Mutating a nanobody against the antitermination protein NusB

The target is NusB from Commensalibacter, a bacterial transcription antitermination protein. The site considered here is a mostly helical surface that mixes aliphatic side chains with charged and polar ones.

Target sequence: MNTNTQITQRPRTLTRIAIVQALFQWEQGTEKAANLIIEQFLLHRIDPQCNEEIYNDGKAYIPNVNLFKNIIQQFVHQHSEIDVILIKTLPKDWPLHRLDPVVRAILRAAITELLNDAKDPPTKVVINEYIDVTHAFCEGDESSLINGILDNISRQLRPENASSADQT

Starting nanobody (VHH) sequence: EVQLVESGGGVVQPGGSLRLSCAASGFTLEDYIMSWVRQAPGKGPEWVSRIGYLGTITYYADSVKGRFTISRDNSKNTLYLQMNSLRPEDTALYYCARWDNEGQRFDSSSQGTLVTVSS

This is the structural model for those sequences.
Amino acid sequence: MNTNTQITQRPRTLTRIAIVQALFQWEQGTEKAANLIIEQFLLHRIDPQCNEEIYNDGKAYIPNVNLFKNIIQQFVHQHSEIDVILIKTLPKDWPLHRLDPVVRAILRAAITELLNDAKDPPTKVVINEYIDVTHAFCEGDESSLINGILDNISRQLRPENASSADQT
Amino acid sequence: EVQLVESGGGVVQPGGSLRLSCAASGFTLEDYIMSWVRQAPGKGPEWVSRIGYLGTITYYADSVKGRFTISRDNSKNTLYLQMNSLRPEDTALYYCARWDNEGQRFDSSSQGTLVTVSS
Repeated sequence: MNTNTQITQRPRTLTRIAIVQALFQWEQGTEKAANLIIEQFLLHRIDPQCNEEIYNDGKAYIPNVNLFKNIIQQFVHQHSEIDVILIKTLPKDWPLHRLDPVVRAILRAAITELLNDAKDPPTKVVINEYIDVTHAFCEGDESSLINGILDNISRQLRPENASSADQT
Repeated sequence: EVQLVESGGGVVQPGGSLRLSCAASGFTLEDYIMSWVRQAPGKGPEWVSRIGYLGTITYYADSVKGRFTISRDNSKNTLYLQMNSLRPEDTALYYCARWDNEGQRFDSSSQGTLVTVSS
């Protein structure tokens, strides 16, 4: 019924689409071990000559394997605290469990990446990449919601958004 | 009344260790991202470390990375800073602060605990 829009995406955005797919699978499936989920996604998908952005099974091509592995491993390790950050940031009338599962996966992936060094990539780049990822999965106004949530969370996690002399 | 009370400071030789505590009352520590800040004599405040709600997400200033460890025990409403391999430049008044989401800043009204590193 729903067909993925044919999307020409940058390699870094394609990797992040795969990250979201992996985190969606982590939640919806029975396998919770990071290494096993990573193995399933990387099997037959790291061919550098691949012309397809999306394979026949719906999974994205993964140009940046290190980014993919690192984010999945970090999320599985820290998922409880990442969800607490989300719960504390979401409006009270939008509890985490009532979000669309793909929106939840996007937020989880983005927050996990925002936990890392603010200089590589910068906060603005990370947020913009996950807004682009949102357009690959969602047709409604989800990008505005996700942008607002990520902007708020980035201020909690990455102090580079505040004055260096007034780093509070 | 919201209070943060630091303890565990003192005089120590270079290379020594201290463990600071920050006891919270009047609020639930678990609801806040927490930070340690220090102020050396005659200088402005310097951020030292930050810790997430559950203690699994931590950040350190480059000057202390590898030597200091921030932690929290939410069941005891207490924040900690383990300071190892202390240097004279670590001499400062240390205080804890909580993240104020409305003001988008760390806020503290505590007196702090003095750490002096000298031979």

Residues are numbered sequentially along each chain, not by an antibody scheme. All structures are predictions, and every statement about binding is computed from their interfaces rather than measured. Each design is made from, and compared with, the best one so far, called the parent sequence.

The first design carries I33P, and predicted binding is improved. Binder Ile33 rests against target Gln156, whereas proline makes no lasting contact. The nanobody shifts, however, and its Asn101 now packs against Gln156 and hydrogen bonds to it. The benefit may therefore come indirectly, from the new placement. I33P joins the parent sequence.

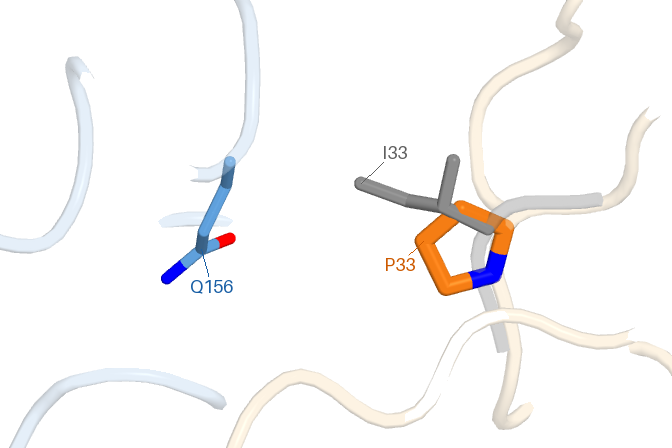
The I33P mutation beside target Gln156, with the old side chain in gray, the new one in orange and target residues in blue. Throughout, dashed lines are the polar contacts of just the one model drawn; only those that persist from model to model count as bonds in the text.

The mutation I57K is expected to reduce affinity greatly. Binder Ile57 lies against target Glu81 and Leu115 and has a backbone hydrogen bond with Glu81. With lysine, the model finds no reliable arrangement of the complex. A positive charge near a glutamate can look attractive, but lysine is probably a poor substitute for a compact, branched hydrocarbon next to the target leucine. Ile57 stays.

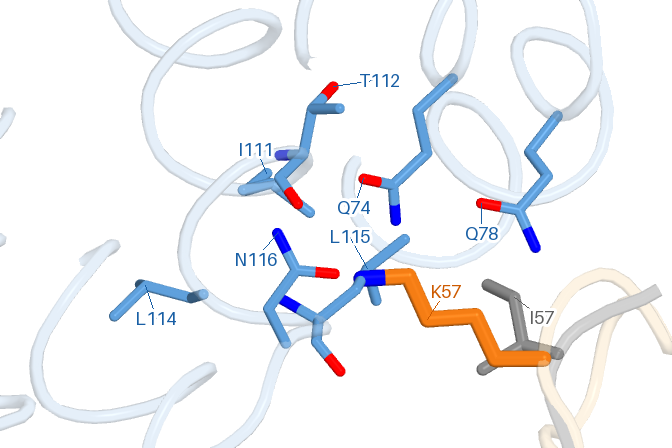
I57K laid onto the parent's pose, with nearby target residues including Gln78, Ile111 and Leu115.

With N101K, the design is a much poorer predicted binder. Binder Asn101 packs and hydrogen bonds with target Gln156, while the lysine variant cannot be placed with confidence. A short amide can both donate and accept hydrogen bonds, which may suit a glutamine partner better than a long, charged donor does. The parent sequence stands.

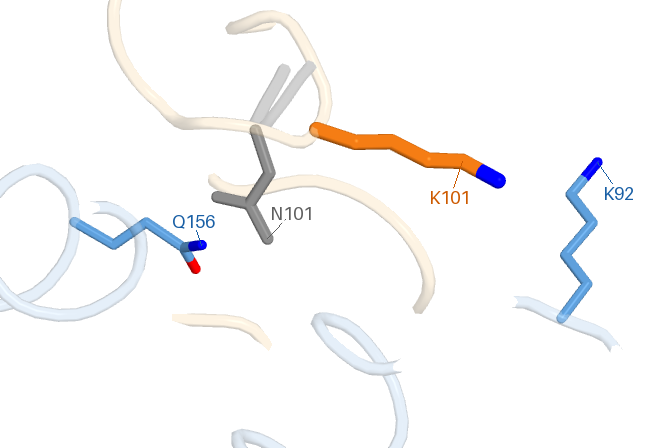
N101K shown with target Lys92 and Gln156.

L54N is predicted to impair binding severely. Binder Leu54 covers target Ser80, Glu81 and Val84 and forms a backbone hydrogen bond with Glu81. The variant gives no trustworthy pose. Asparagine is close to leucine in shape but polar, which suggests that this stretch of helix prefers a nonpolar partner. Leucine is retained.

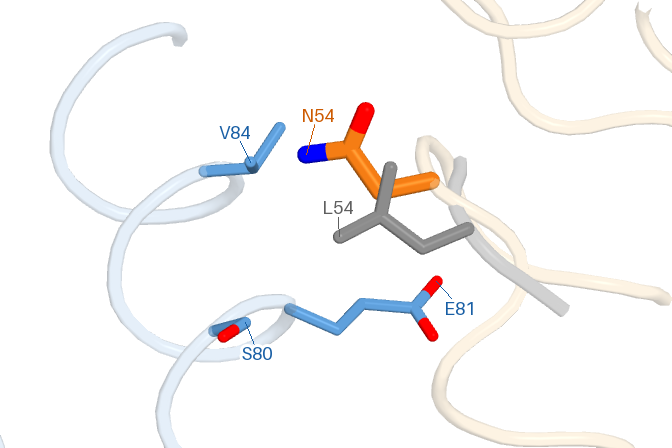
L54N superimposed on the parent's pose, beside target Ser80, Glu81 and Val84.

The Y53K design is far less likely to bind, by the model. Binder Tyr53 spreads over target Val84, Ile85 and Lys88 and has its own backbone hydrogen bond with Glu81. No dependable complex emerges with lysine. It lacks the broad ring and would bring a positive charge near target Lys88, and either change could be costly. The mutation is dropped.

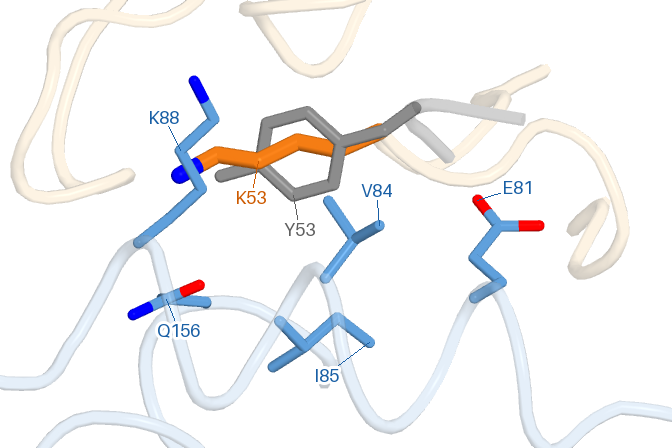
Y53K laid onto the parent's pose, with target Glu81, Val84, Ile85, Lys88 and Gln156.

G52L is expected to enhance affinity. Binder Gly52 only grazes target Glu81, but leucine packs against both Glu81 and Leu157. As the pose adjusts, binder Ile57 meets target Gln78 and binder Trp99 meets target Arg155. In exchange, binder Thr56 loses its backbone hydrogen bond with Gln78, and binder Asn101 lets go of target Gln156. Filling the space beside a nonpolar target residue plausibly outweighs these losses. The parent sequence now carries I33P and G52L.

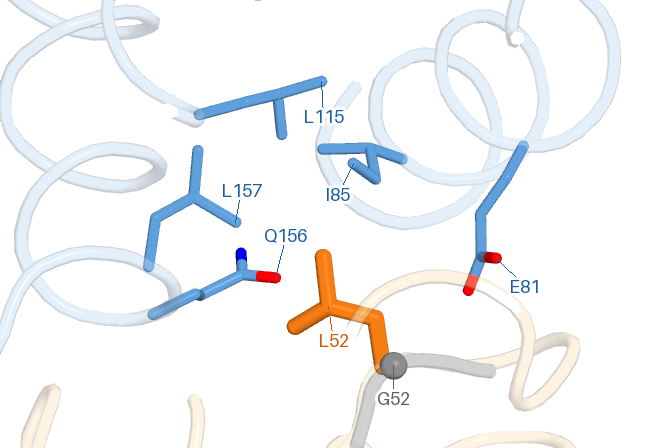
G52L among target Glu81, Ile85, Leu115, Gln156 and Leu157.

Q104G gives a better predicted binder. Binder Gln104 leans on target Arg155, and glycine gives up that contact. The nanobody settles differently: its Trp99 reaches target Pro159, and its Asn101 gains a backbone hydrogen bond with target Asn152 and recovers the bond to Gln156, although binder Ile57 leaves target Gln78. Removing a side chain seems here to let its neighbors fit better. Q104G is carried forward with I33P and G52L.

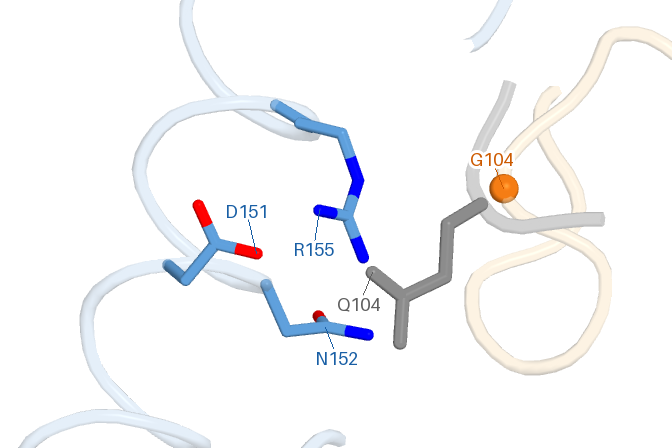
Q104G next to target Asp151, Asn152 and Arg155.

With Y53N, predicted binding is sharply reduced. In the present parent sequence, Tyr53 hydrogen bonds to target Gln156 as well as covering Val84, Ile85 and Lys88. Asparagine keeps only the Val84 contact and the backbone bond with target Glu81, apparently being too short to span the patch. New packing of binder Asp31 on target Lys88 and binder Ile57 on target Gln78 does not compensate, and tyrosine stays.

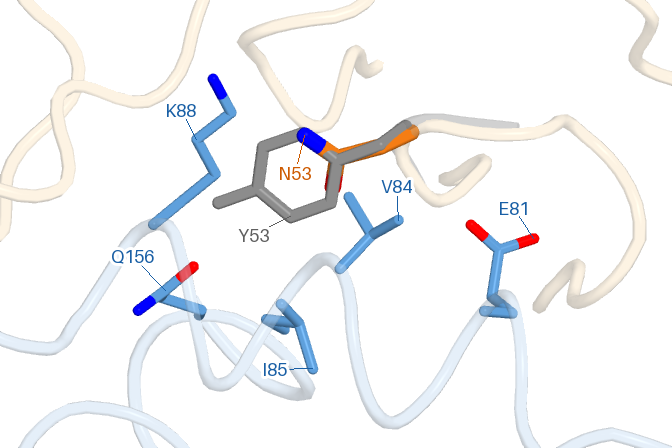
Y53N with target Glu81, Val84, Ile85, Lys88 and Gln156.

N101G makes the nanobody much less likely to bind, by the model. Binder Asn101 bonds with target Asn152 and Gln156, whereas glycine merely brushes Gln156. The losses spread, as binder Leu52 parts from target Ile85 and Leu157 and binder Trp99 from target Arg155. The asparagine may thus help to steady a wider part of the interface, and it is kept.

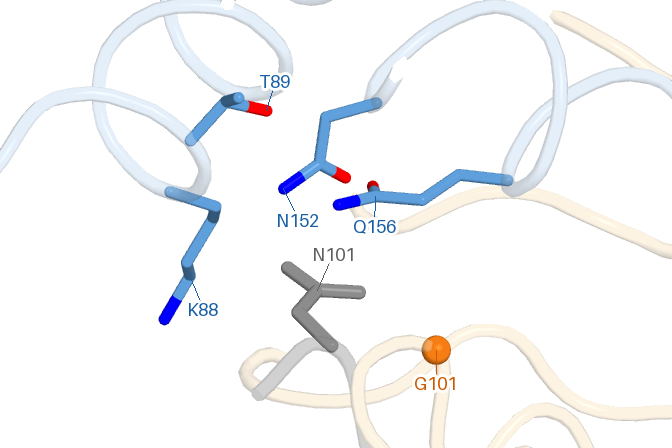
N101G near target Lys88, Thr89, Asn152 and Gln156.

The L54S design is a far poorer predicted binder. Serine hydrogen bonds to target Glu81 but gives up leucine's packing across Ser80, Glu81 and Val84. Binder Tyr53 and Gly55 also lose their backbone bonds with that glutamate, and binder Leu52 no longer packs against it. Together with L54N, this suggests that a nonpolar side chain here holds the whole loop against the helix. The parent sequence is unaltered.

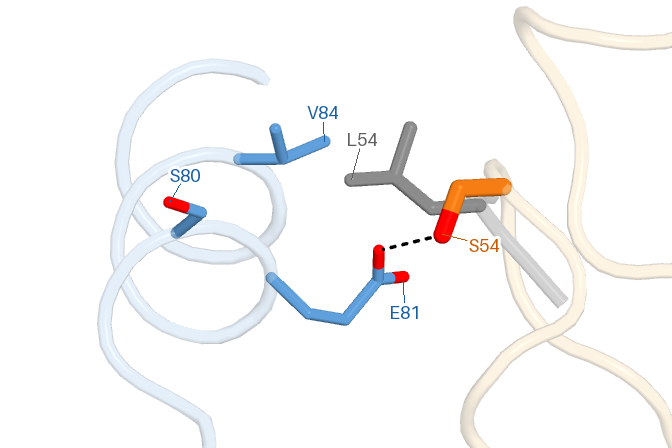
L54S beside target Ser80, Glu81 and Val84.

Y53I is expected to reduce affinity substantially. Isoleucine retains the backbone bond with target Glu81 and touches Val84 and Lys88, but it misses Ile85 and cannot make tyrosine's hydrogen bond to Gln156. The pose moves, and although some new packing appears, the salt bridge from binder Asp31 to target Lys88 breaks. Hydrophobic character alone seems insufficient at this position, so the mutation is set aside.

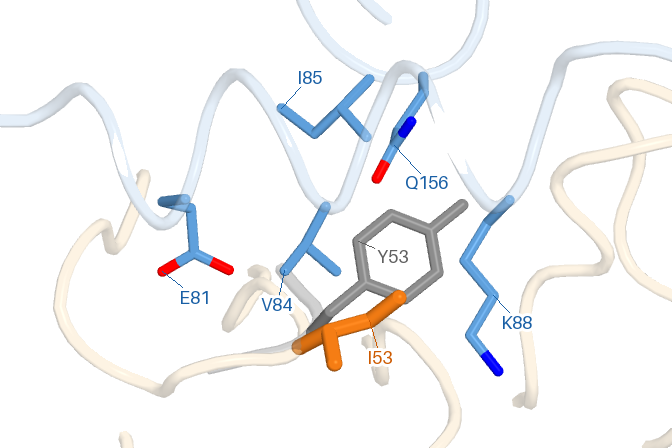
Y53I among target Glu81, Val84, Ile85, Lys88 and Gln156.

W99F is predicted to impair binding markedly. Binder Trp99 lies across target Arg155, Gln156 and Pro159. Phenylalanine still meets Arg155 and Gln156 but falls short of Pro159, and binder Asn101 loses its hydrogen bond to Gln156. The larger surface of the indole probably matters, even though both residues are aromatic. Tryptophan remains.

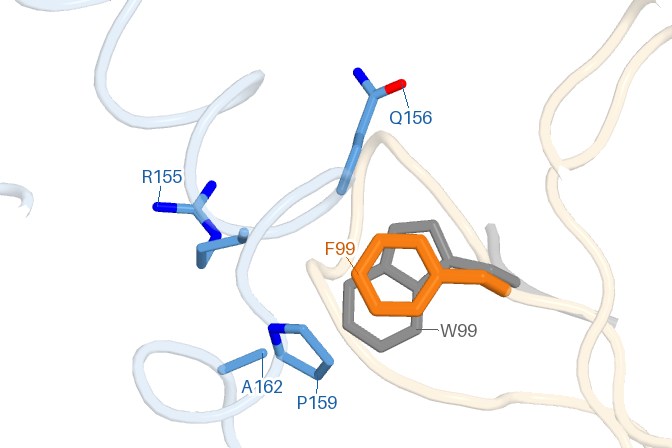
W99F with target Arg155, Gln156, Pro159 and Ala162.

After Y59A, predicted binding is essentially unchanged. Binder Tyr59 hydrogen bonds to the backbone of target Leu115 and touches Leu115, Leu157 and Arg158, and alanine keeps none of this. New contacts may offset the loss, with binder Trp47, Ile57 and Trp99 meeting target Pro159, Gln78 and Ala162, respectively. A well-connected residue can therefore be dispensable in the model. With no clear gain, the parent sequence keeps Tyr59.

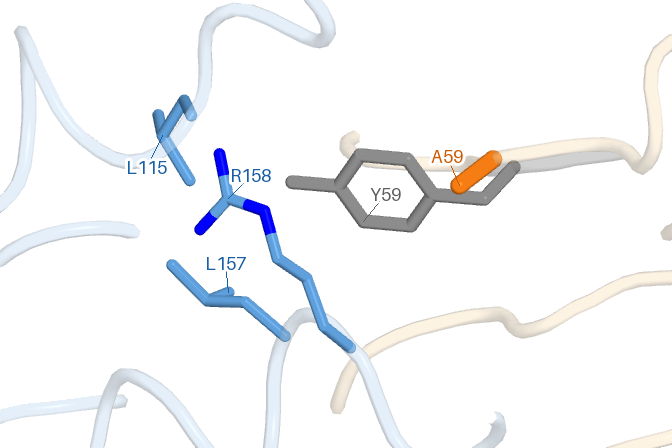
Y59A next to target Leu115, Leu157 and Arg158.

L52I leaves predicted binding about the same. Both isomers pack against target Glu81, Ile85 and Leu157, so the space appears to accept either branching pattern. Binder Thr56 regains its backbone bond with target Gln78, while binder Asn101 loses its hydrogen bond to target Gln156, a hint that this bond alone does not explain the value of Asn101. Leu52 stays in the parent sequence.

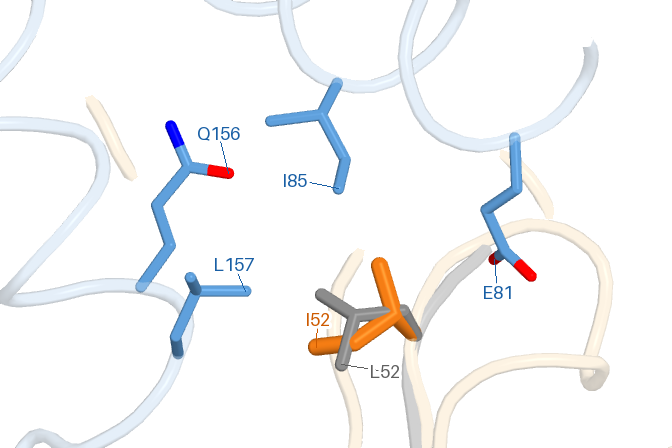
L52I surrounded by target Glu81, Ile85, Gln156 and Leu157.

The L52Y design is much less likely to bind, by the model. Tyrosine keeps leucine's packing partners and even adds a hydrogen bond to the backbone of target Gln156. Its neighbors fare worse: binder Tyr53 loses its bond to Gln156, and binder Trp99 comes away from target Arg155 and Gln156. The ring may be too bulky for a space that suits leucine or isoleucine, and it is not adopted.

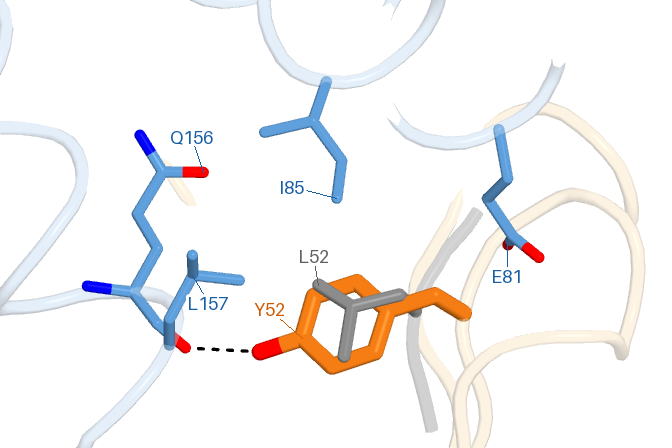
L52Y with target Glu81, Ile85, Gln156 and Leu157.

Y53R greatly reduces predicted binding. The contacts of binder Tyr53 with target Glu81, Val84, Ile85, Lys88 and Gln156 give way to a complex too uncertain to interpret. Arginine has length and a flat end group, but like lysine it would put a positive charge on a largely nonpolar patch beside Lys88, a likely mismatch. Tyr53 is retained.

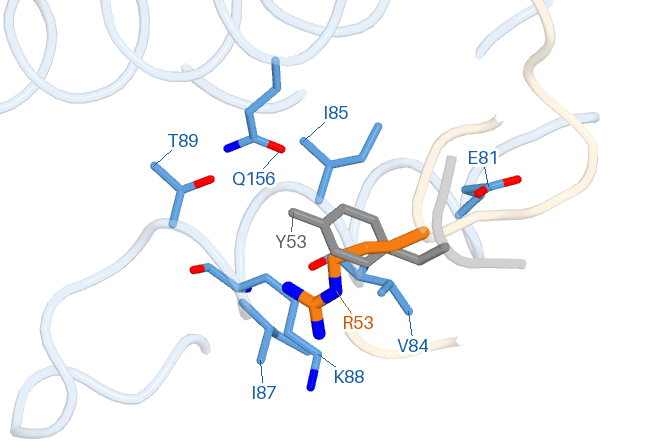
Y53R laid onto the parent's pose, with target residues including Val84, Ile85, Lys88 and Gln156.

W99N yields a much poorer predicted binder. Where tryptophan covers target Arg155, Gln156 and Pro159, asparagine finds no stable partner. The pose changes, and binder Asn101 trades its former contacts with target Asn152 and Gln156 for a backbone bond with Gln156. As with W99F, the result points to a need for a broad packing surface, and the mutation is discarded.

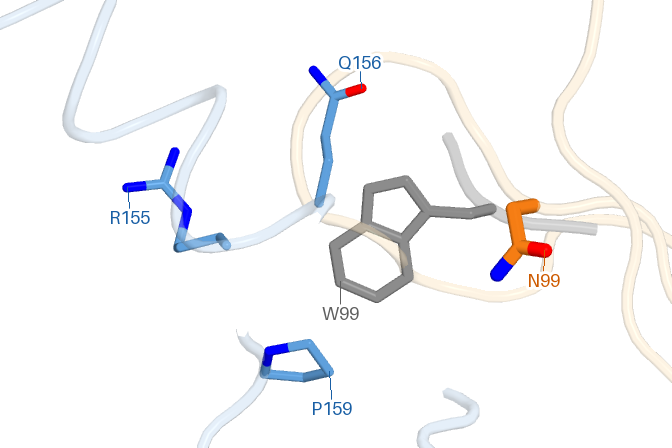
W99N beside target Arg155, Gln156 and Pro159.

R50P is predicted to impair binding severely. Binder Arg50 hydrogen bonds to the backbone of target Gln156 and runs along Gln156, Leu157 and Pro159, at the end of a helix. The proline variant has no convincing pose. Proline can neither reach as far nor donate a hydrogen bond, and it may also distort the nanobody's strand. Arg50 stays.

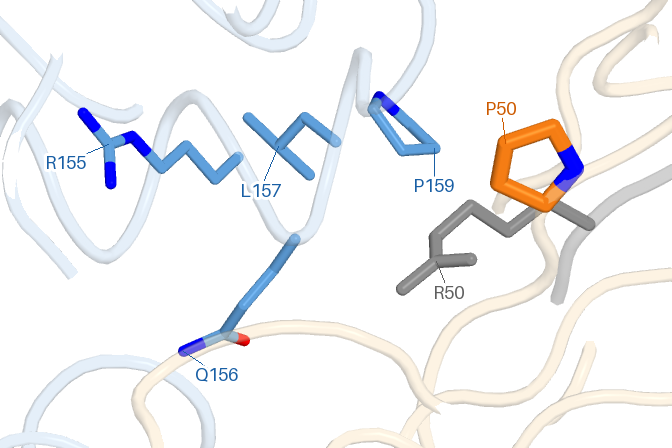
R50P near target Arg155, Gln156, Leu157 and Pro159.

The best design overall combines I33P, G52L and Q104G. It is a far better predicted binder than the starting nanobody, and its interface is modelled with confidence.

Final sequence: EVQLVESGGGVVQPGGSLRLSCAASGFTLEDYPMSWVRQAPGKGPEWVSRILYLGTITYYADSVKGRFTISRDNSKNTLYLQMNSLRPEDTALYYCARWDNEGGRFDSSSQGTLVTVSS

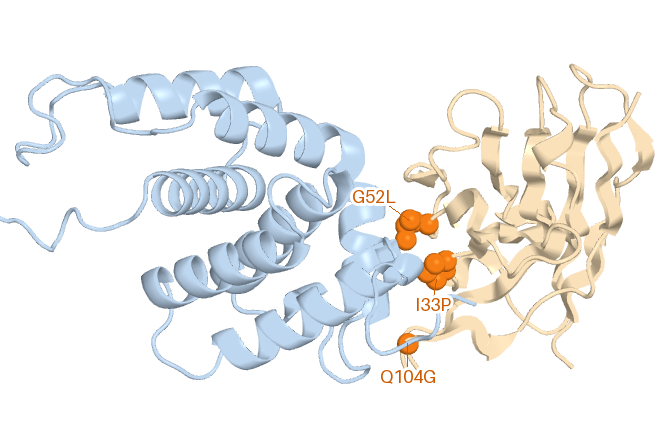
The whole final complex, with the target in pale blue, the binder in pale orange and the positions changed by I33P, G52L and Q104G as orange spheres.

The predictions favor a binder that grips two neighboring parts of NusB. On one side, binder residues 53 to 57 surround target Glu81 with backbone hydrogen bonds, supported by nonpolar packing from Leu54 and Ile57. Position 52 does best with a medium aliphatic side chain, leucine or isoleucine, against target Ile85 and Leu157. Position 53 favors tyrosine, which covers target Val84, Ile85 and Lys88 and reaches Gln156. Binder Asp31 adds a salt bridge to target Lys88, though its importance is untested.

On the other side, from target Asn152 to Pro159, the predictions favor the long hydrogen bond donor of binder Arg50, the large ring of Trp99 and the short amide of Asn101. Proline at binder position 33 and glycine at 104 are preferred despite making no steady contact, and Tyr59 can give way to alanine. The changes to avoid, by the model, are positive charges at binder positions 53, 57 and 101, small polar residues at 54, smaller side chains at 53, 99 and 101, a bulky ring at 52 and proline at 50.